# Editing a minibinder against a DUF669 protein

The target is a DUF669 domain-containing protein from Atopobiaceae.

Target sequence: MQEVFSWDSKVDTTIDKPEYTPLAAGVYNFTVSKFERKRFNGSPKMKACPMAELQLTCTDATQEGTVFVRLYLCKQQVWKITHLFRSCALIPETGDQNADFPWDKIVGAHGMVKVKQREYNGKIYNDVDEFLSVQEQAHINVEKIKAQVHDAHPEYDDIEF

Starting binder sequence: SEKERNAKILAGLKFLVAKILESLIDNADKFAKHIRDLYDILANNADDAEAMRKKLREKIKEIIEDLKKQGNEEKAKKFERMLEFLDSVQ

Co-folded model of the target and the binder:
């Protein structure tokens, strides 16, 4: 619930716009909370091309934060875009030389992401290290669940199907 | 107490989810959507054992149907045993 005030309230005018707090490096659940189609105008290292600008809401048991991601629609970056869509289970895990990326489904999609920290001019920023595959996500979640169940109910260790 | 019973059932259901995930991991490419739905069932029903049981029943039935369509009768029978276990959790 957001705190509200009225037209005649005394207010604190020293409050400035919020800043994003960097996350510790590690693995998080993510949801794509925003997507904009933009254009990258080029640099000495990369030709002009379309660019996807994404905001990821990243969470774990104790933290929540926003990570910004730019994905360039060029051959050198197709692997990273592929890993994003696979992490969200929006495209097959098997390769396809002539596939489509369903960008219209990306907002609200979720998966797991490894986040790193980068220092620039004394400030800490977050970058995506890698998007985790569904298999990597399953391994993490299986080990987490097994540990929880074993701690509380070790009698289940003997049950097979 | 009812709270203790709910927690005990949730533990058995979580155990079952881990077994389902283990059975699907080697074919994650075929079952990616099912695996994702299982994560959502755990997260969205974390405190409600009977809600989780109901959602898992529906999901396991879907997995069984997919396995039968793929001709994988042996794994489908494994999941039928998991479905029986699901209804026996107390």
């Amino acid at each position: 619930m957001q705190e509200v005030f009225s037209w005649d309230s005394k207010v604190d005018t020293t409050i400035d716009k919020p800043e994003y707090t960097p996350l510790a490096a590690g693995v998080y659940n993510f949801t794509v909370s925003k997507f904009e189609r933009k254009r990258f105008n080029g640099s000495p290292k990369m030709k002009a091309c379309p660019m996807a600008e994404l905001q990821l809401t990243c969470t774990d048991a104790t933290q929540e934060g926003t990570v910004f991601v730019r994905l360039y629609l060029c051959k050198q970056q197709v692997w990273k875009i592929t890993h994003l869509f696979r992490s969200c289970a929006l495209i097959p895990e098997t390769g396809d030389q002539n596939a489509d990326f369903p960008w219209d489904k990306i907002v609200g999609a979720h998966g797991m992401v490894k986040v790193k920290q980068r220092e620039y001019n004394g400030k800490i920023y977050n970058d995506v290290d890698e998007f985790l595959s569904v298999q990597e996500q399953a391994h993490i979640n299986v080990e987490k669940i097994k540990a929880q169940v074993h701690d509380a109910h070790p009698e289940y260790d003997d049950i097979e199907f | 107490s009812e709270k203790e019973r709910n927690a005990k059932i949730l533990a058995g259901l979580k155990f079952l989810v881990a077994k389902i995930l283990e059975s699907l991991i080697d074919n994650a490419d075929k079952f990616a959507k099912h695996i994702r739905d299982l994560y959502d069932i755990l997260a969205n029903n974390a405190d409600d054992a009977e809600a989780m049981r109901k959602k898992l029943r529906e999901k396991i039935k879907e997995i069984i149907e997919d396995l039968k369509k793929q001709g994988n009768e042996e794994k489908a029978k494994k999941f039928e045993r998991m479905l029986e276990f699901l209804d026996s959790v107390q």

Every structure and every effect on binding here is computed rather than measured, and reflects how a structure prediction model judges the interface.

## The target's C-terminal tail and the helix before it

What does M82I do in the binder's fourth helix, where methionine rests against the target's last residue, F161?

The design ranks about level with the start, which remains the incumbent. Isoleucine also meets F161, suggesting that either hydrophobic side chain can accommodate the ring. Elsewhere, binder K8 replaces binder A11 against the target's H153.

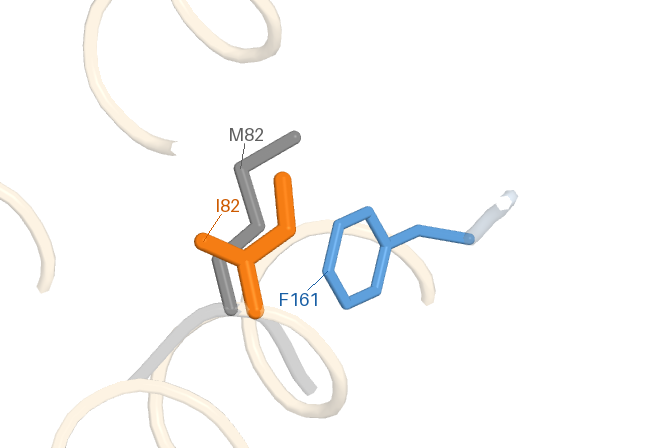
M82I beside target F161, with the old side chain gray, the new one orange and the target blue. Each close-up shows one of several predicted models, with close polar atoms joined by dashes; the text counts only contacts that most of the models share.

What about F15H in the binder's first helix, where phenylalanine lies among the target's V149, Y156, I159 and F161?

Predicted affinity increases, and this design becomes the incumbent. Histidine gives up V149 and F161, but stays against Y156 and I159 and hydrogen-bonds to their backbones. Binder K8 and A11 also gain contact with target Y156, and K8 with target H153. A ring with polar nitrogens probably suits this stretch because it can engage exposed backbone as well as hydrophobic side chains.

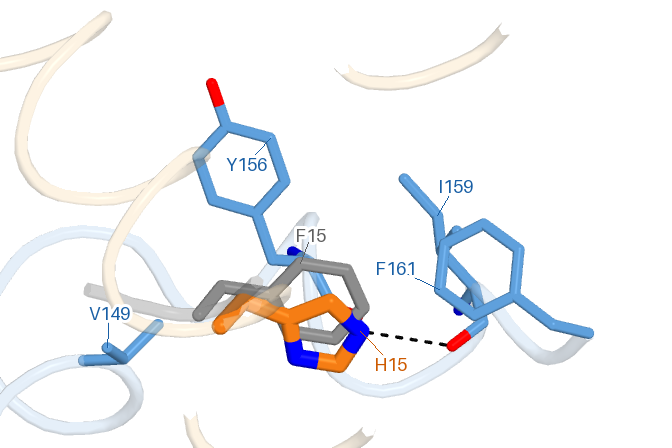
F15H with target V149, Y156, I159 and F161.

How does A11D fare, given that this first-helix alanine touches the target's H153 and Y156?

It ranks lower and is dropped. Aspartate hydrogen-bonds to H153 but loses Y156. Binder K8 also loses its bond to Y156, and binder H15 lets go of target I159, although binder R36 gains a bond to the backbone of target S87. The larger, charged side chain may unsettle the tail.

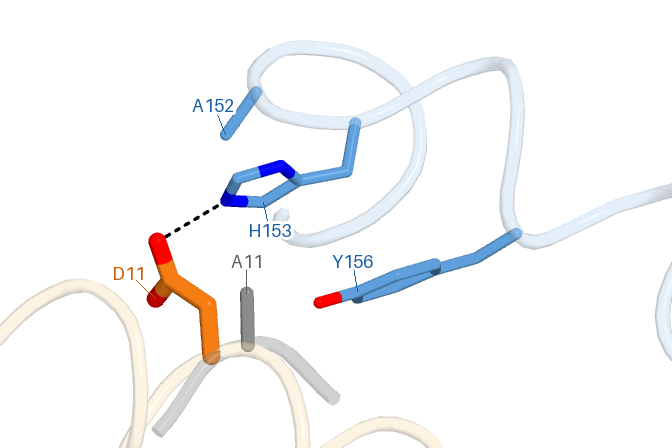
A11D with target A152, H153 and Y156.

What happens with K19R, where the first-helix lysine forms a salt bridge with target E160 and leans on target F161?

The edit is predicted to be harmless, and the incumbent stays. Arginine keeps F161 but loses the salt bridge, while new hydrogen bonds join binder D29 to the backbone of target E93 and binder Y39 to target N141. Either the bridge matters little or these gains offset it.

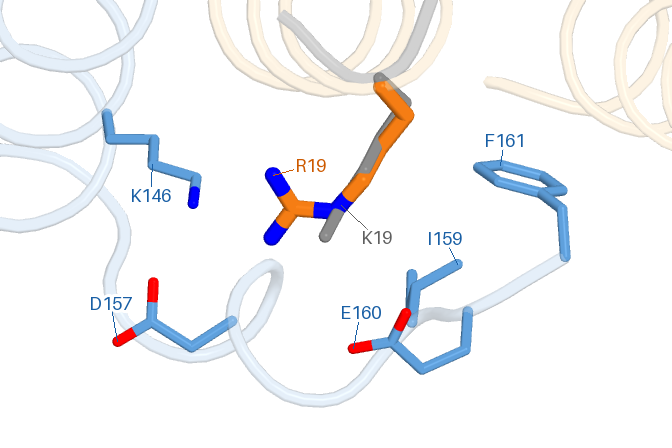
K19R with target K146, D157, I159, E160 and F161.

Does K8R matter early in the first helix, where lysine touches target H153 and makes a backbone hydrogen bond with target Y156?

Predicted affinity hardly moves, so lysine stays. Arginine reproduces the same contacts, as might be expected of another long, positive side chain.

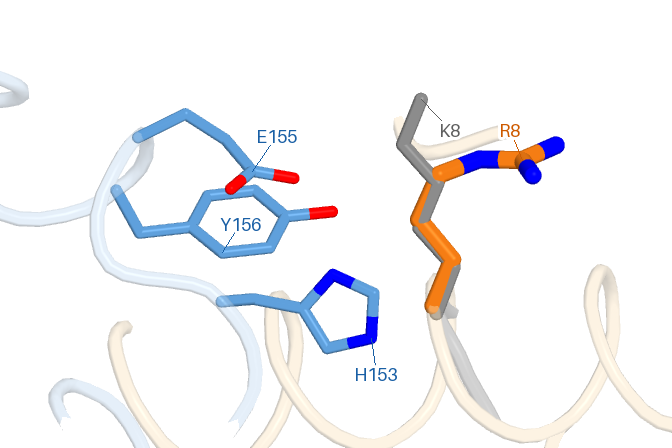
K8R with target H153, E155 and Y156.

What if A11N puts a neutral amide in place of the alanine beside target H153 and Y156?

This edit is predicted to impair binding, and alanine is retained. Like aspartate, asparagine bonds to H153 and loses Y156. Binder K8 and H15 both lose their hydrogen bonds with Y156, though H15 now reaches target V149. Since the charged and neutral replacements both rank lower, added size or polarity is a likelier cause than charge alone.

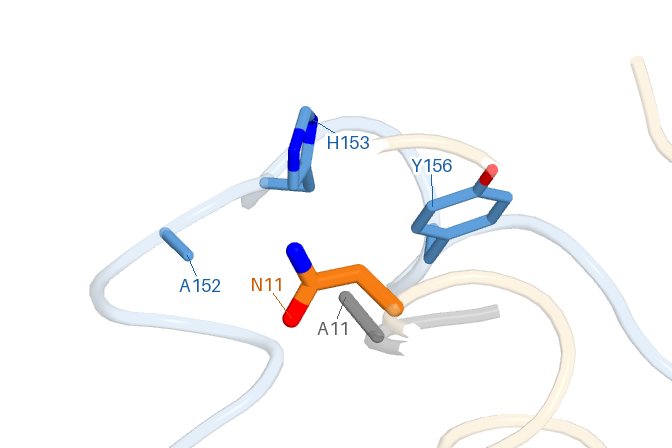
A11N with target A152, H153 and Y156.

What comes of V17N, at a first-helix valine that only grazes the target's I145?

The ranking is essentially unchanged, and the incumbent holds. Asparagine finds no lasting contact with the target, so this position probably contributes little to the interface.

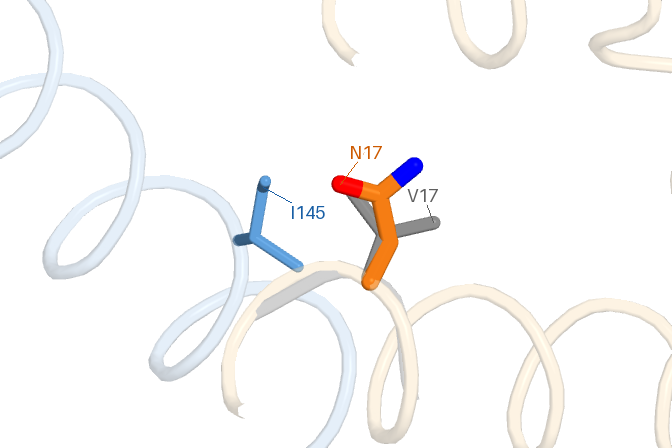
V17N near target I145.

## The surface around target H110 and Q135

How does A28V play out in the binder's second helix, where alanine sits against target Q135?

By the model, the design is about as likely to bind, and the edit is not kept. Valine reaches the target's E93 and V134 as well as Q135, and binder D29 hydrogen-bonds to target T94. Extra contact in this area appears to count for little.

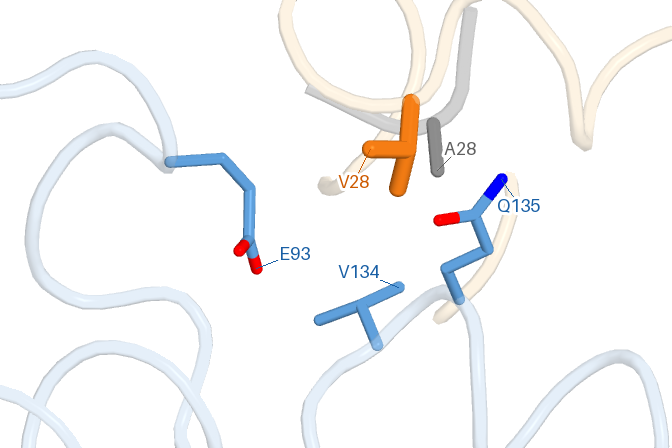
A28V with target E93, V134 and Q135.

What about R36K, where the second-helix arginine lies against the target's C88, A89 and H110, hydrogen-bonding to H110 and the C88 backbone?

This design ranks higher and becomes the incumbent, carrying F15H with it. Lysine remains against those residues and adds target V134. Its hydrogen bonds go to the backbones of target S87 and H110, and to the side chains of target H110 and Q137. Its compact amino group may fit this cluster of polar atoms better than arginine's broad, flat tip.

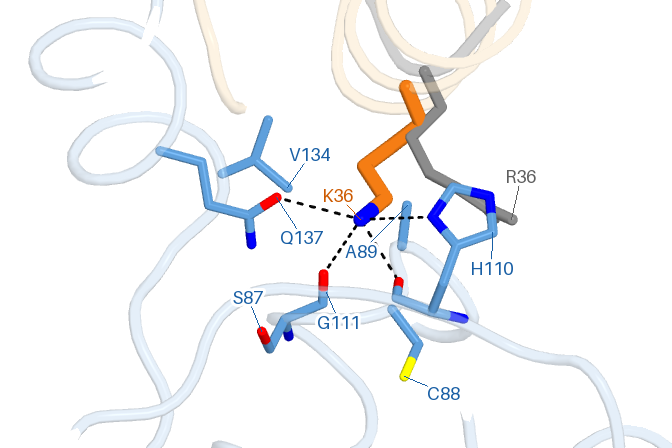
R36K with target S87, C88, A89, H110, G111, V134 and Q137.

What does I25Y change late in the first helix, where isoleucine touches target A138 and H139 and makes a backbone hydrogen bond with target Q135?

Predicted binding is much the same, so isoleucine stays. Tyrosine preserves those contacts and extends to target V142, while binder Y39 gains a bond to the backbone of target V134. There seems to be room for a ring here, but no need for one.

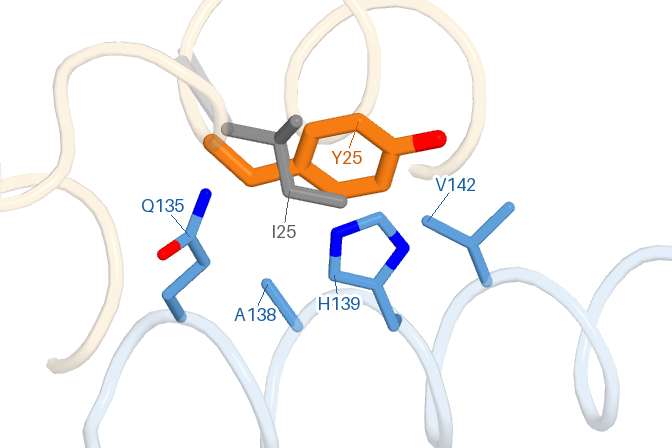
I25Y with target Q135, A138, H139 and V142.

## Along the binder's first helix

What if K19E reverses the charge of the lysine that pairs with target E160, touches target F161 and sits near the positive target K146?

The reversal is predicted to be harmless, and the incumbent is unchanged. Glutamate retains only F161. Relief of repulsion from K146 could balance the lost salt bridge, but arginine also loses that bridge without penalty, so the simpler inference is that it is dispensable.

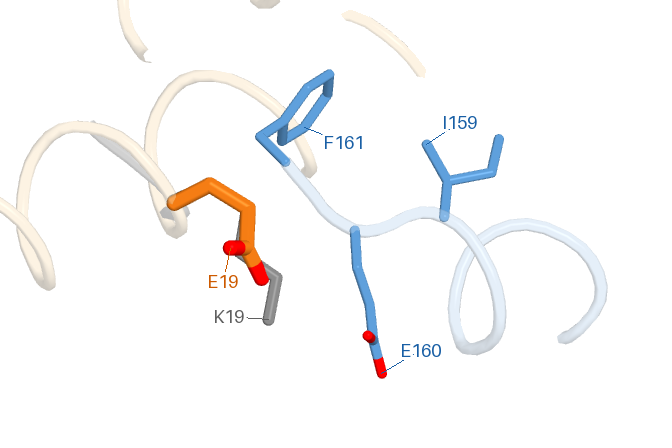
K19E with target I159, E160 and F161.

How does V17E fare, putting an acid where valine brushes target I145?

It ranks alongside the incumbent and is set aside. Glutamate makes similarly faint contact with I145. Together with the asparagine result, this suggests a peripheral position that tolerates polarity and charge.

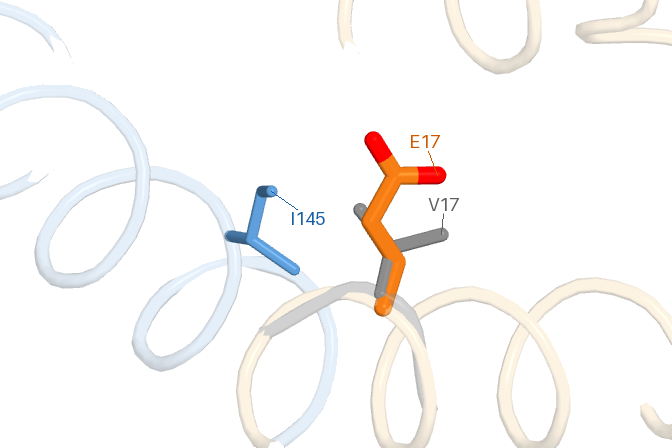
V17E near target I145.

What is the effect of K14M, where lysine only skims the target's I145, Q148 and V149?

Predicted affinity holds steady, and lysine remains. Methionine settles more closely against the same residues, as suits a partly hydrophobic helix face. The contacts do not explain why the closer fit brings no gain.

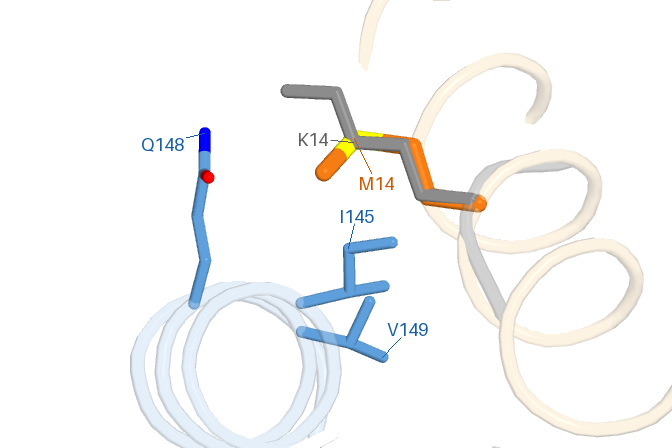
K14M with target I145, Q148 and V149.

What does K8R do now that the incumbent carries R36K, with binder K8 still touching target H153 and bonded to target Y156?

Again the edit is predicted to be harmless and is not adopted. Arginine keeps the H153 contact and the backbone hydrogen bond with Y156, so the two residues look interchangeable here.

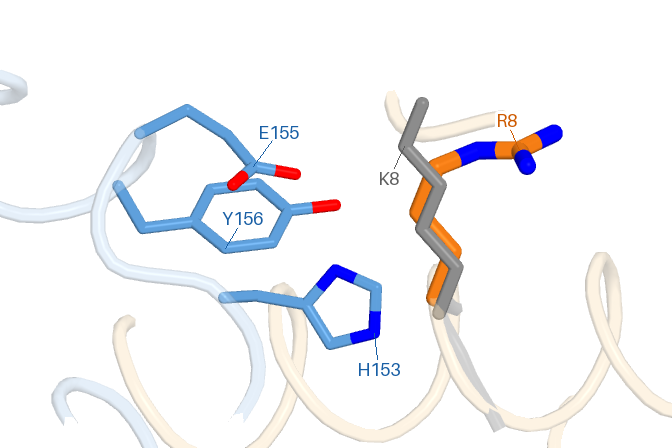
K8R with target H153, E155 and Y156.

## Along the binder's second helix

What follows from Y39M, where tyrosine lies against the target's Q137 and N141 and hydrogen-bonds to the backbone of target A138?

The edit is predicted to improve binding, and it joins F15H and R36K in the incumbent. Methionine keeps Q137 and N141 without the hydrogen bond. Binder A32 takes over from binder D29 against target E93, and binder K36 loses target V134. A slimmer, flexible side chain may let the helices sit together more comfortably, though the contacts alone do not account for the gain.

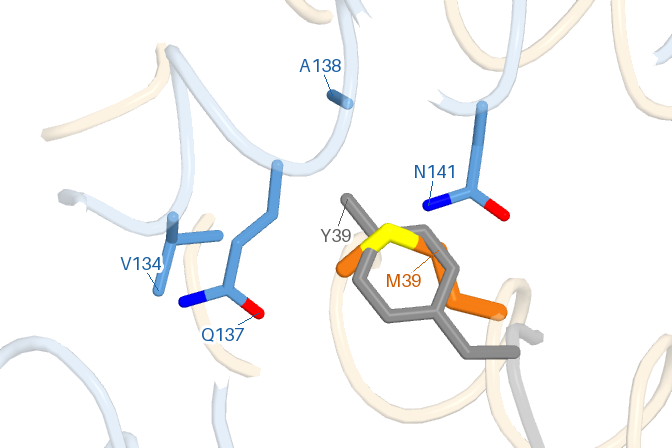
Y39M with target V134, Q137, A138 and N141.

Does A28N make a difference, replacing the alanine that touches target Q135?

The design ranks about the same, leaving the incumbent in place. Asparagine has no stable partner on the target, which suggests that alanine's contact with Q135 is expendable.

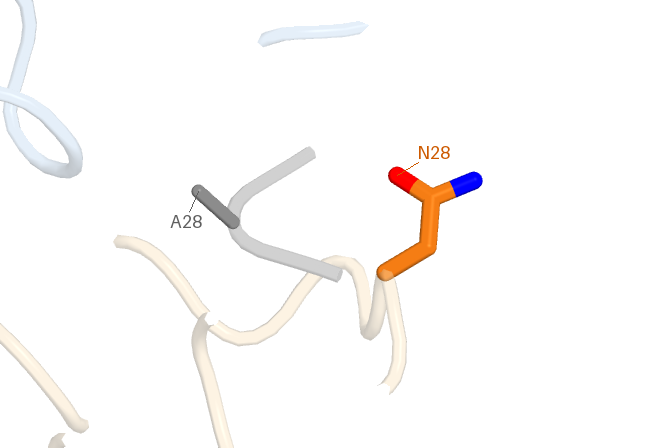
A28N, with the old binder laid onto the new pose and no target residue near enough to draw.

And what about A28Q, which puts a longer amide in place of that alanine beside target Q135?

By the model, binding is about as likely as before, and alanine stays. Glutamine touches target E93 and Q135 and hydrogen-bonds to the Q135 backbone, while binder A32 loses E93. Valine, asparagine and glutamine all rank near alanine despite their different contacts, so this position appears permissive.

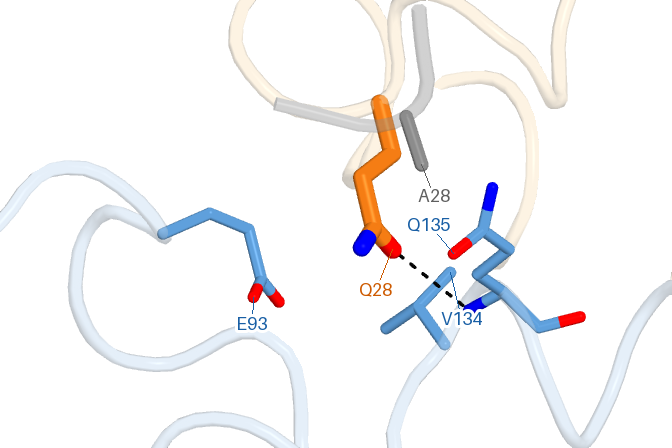
A28Q with target E93, V134 and Q135.

## The whole interface

Which design ranks highest overall?

It is the one carrying F15H, R36K and Y39M. It ranks far higher than the start, and its interface is predicted with confidence.

Final binder sequence: SEKERNAKILAGLKHLVAKILESLIDNADKFAKHIKDLMDILANNADDAEAMRKKLREKIKEIIEDLKKQGNEEKAKKFERMLEFLDSVQ

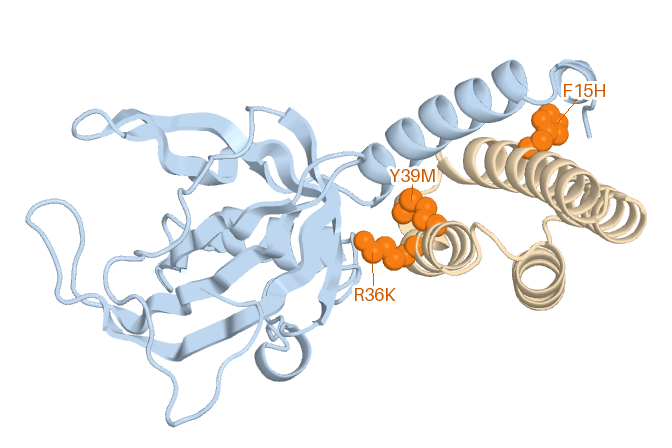
The final complex, with the target pale blue, the binder pale orange and the side chains changed by F15H, R36K and Y39M as orange spheres.

What does this target want from a binder?

At the target's tail, the predictions favor histidine at binder position 15, able to bond to the backbones of target Y156 and I159, with a small alanine at position 11. On the binder's second helix, they favor lysine over arginine at 36, facing target S87, H110 and Q137, and flexible methionine over tyrosine at 39.

The modelled interface also rests on binder L16, M82 and F85 around target F161, on hydrophobic binder A18, L21, I35 and L42 along target V134, V142 and I145, and on a salt bridge from binder E22 to target K146. Of these binder residues only M82 is varied, so their importance is inferred from the structure.

The predictions argue against aspartate or asparagine at binder position 11, where a new hydrogen bond comes with lost contacts along the tail. They are indifferent to the edits tried at binder positions 8, 14, 17, 19, 25, 28 and 82, even those that add contact. What they favor is a side chain whose size and hydrogen-bonding groups suit its site, especially where the target's backbone is exposed.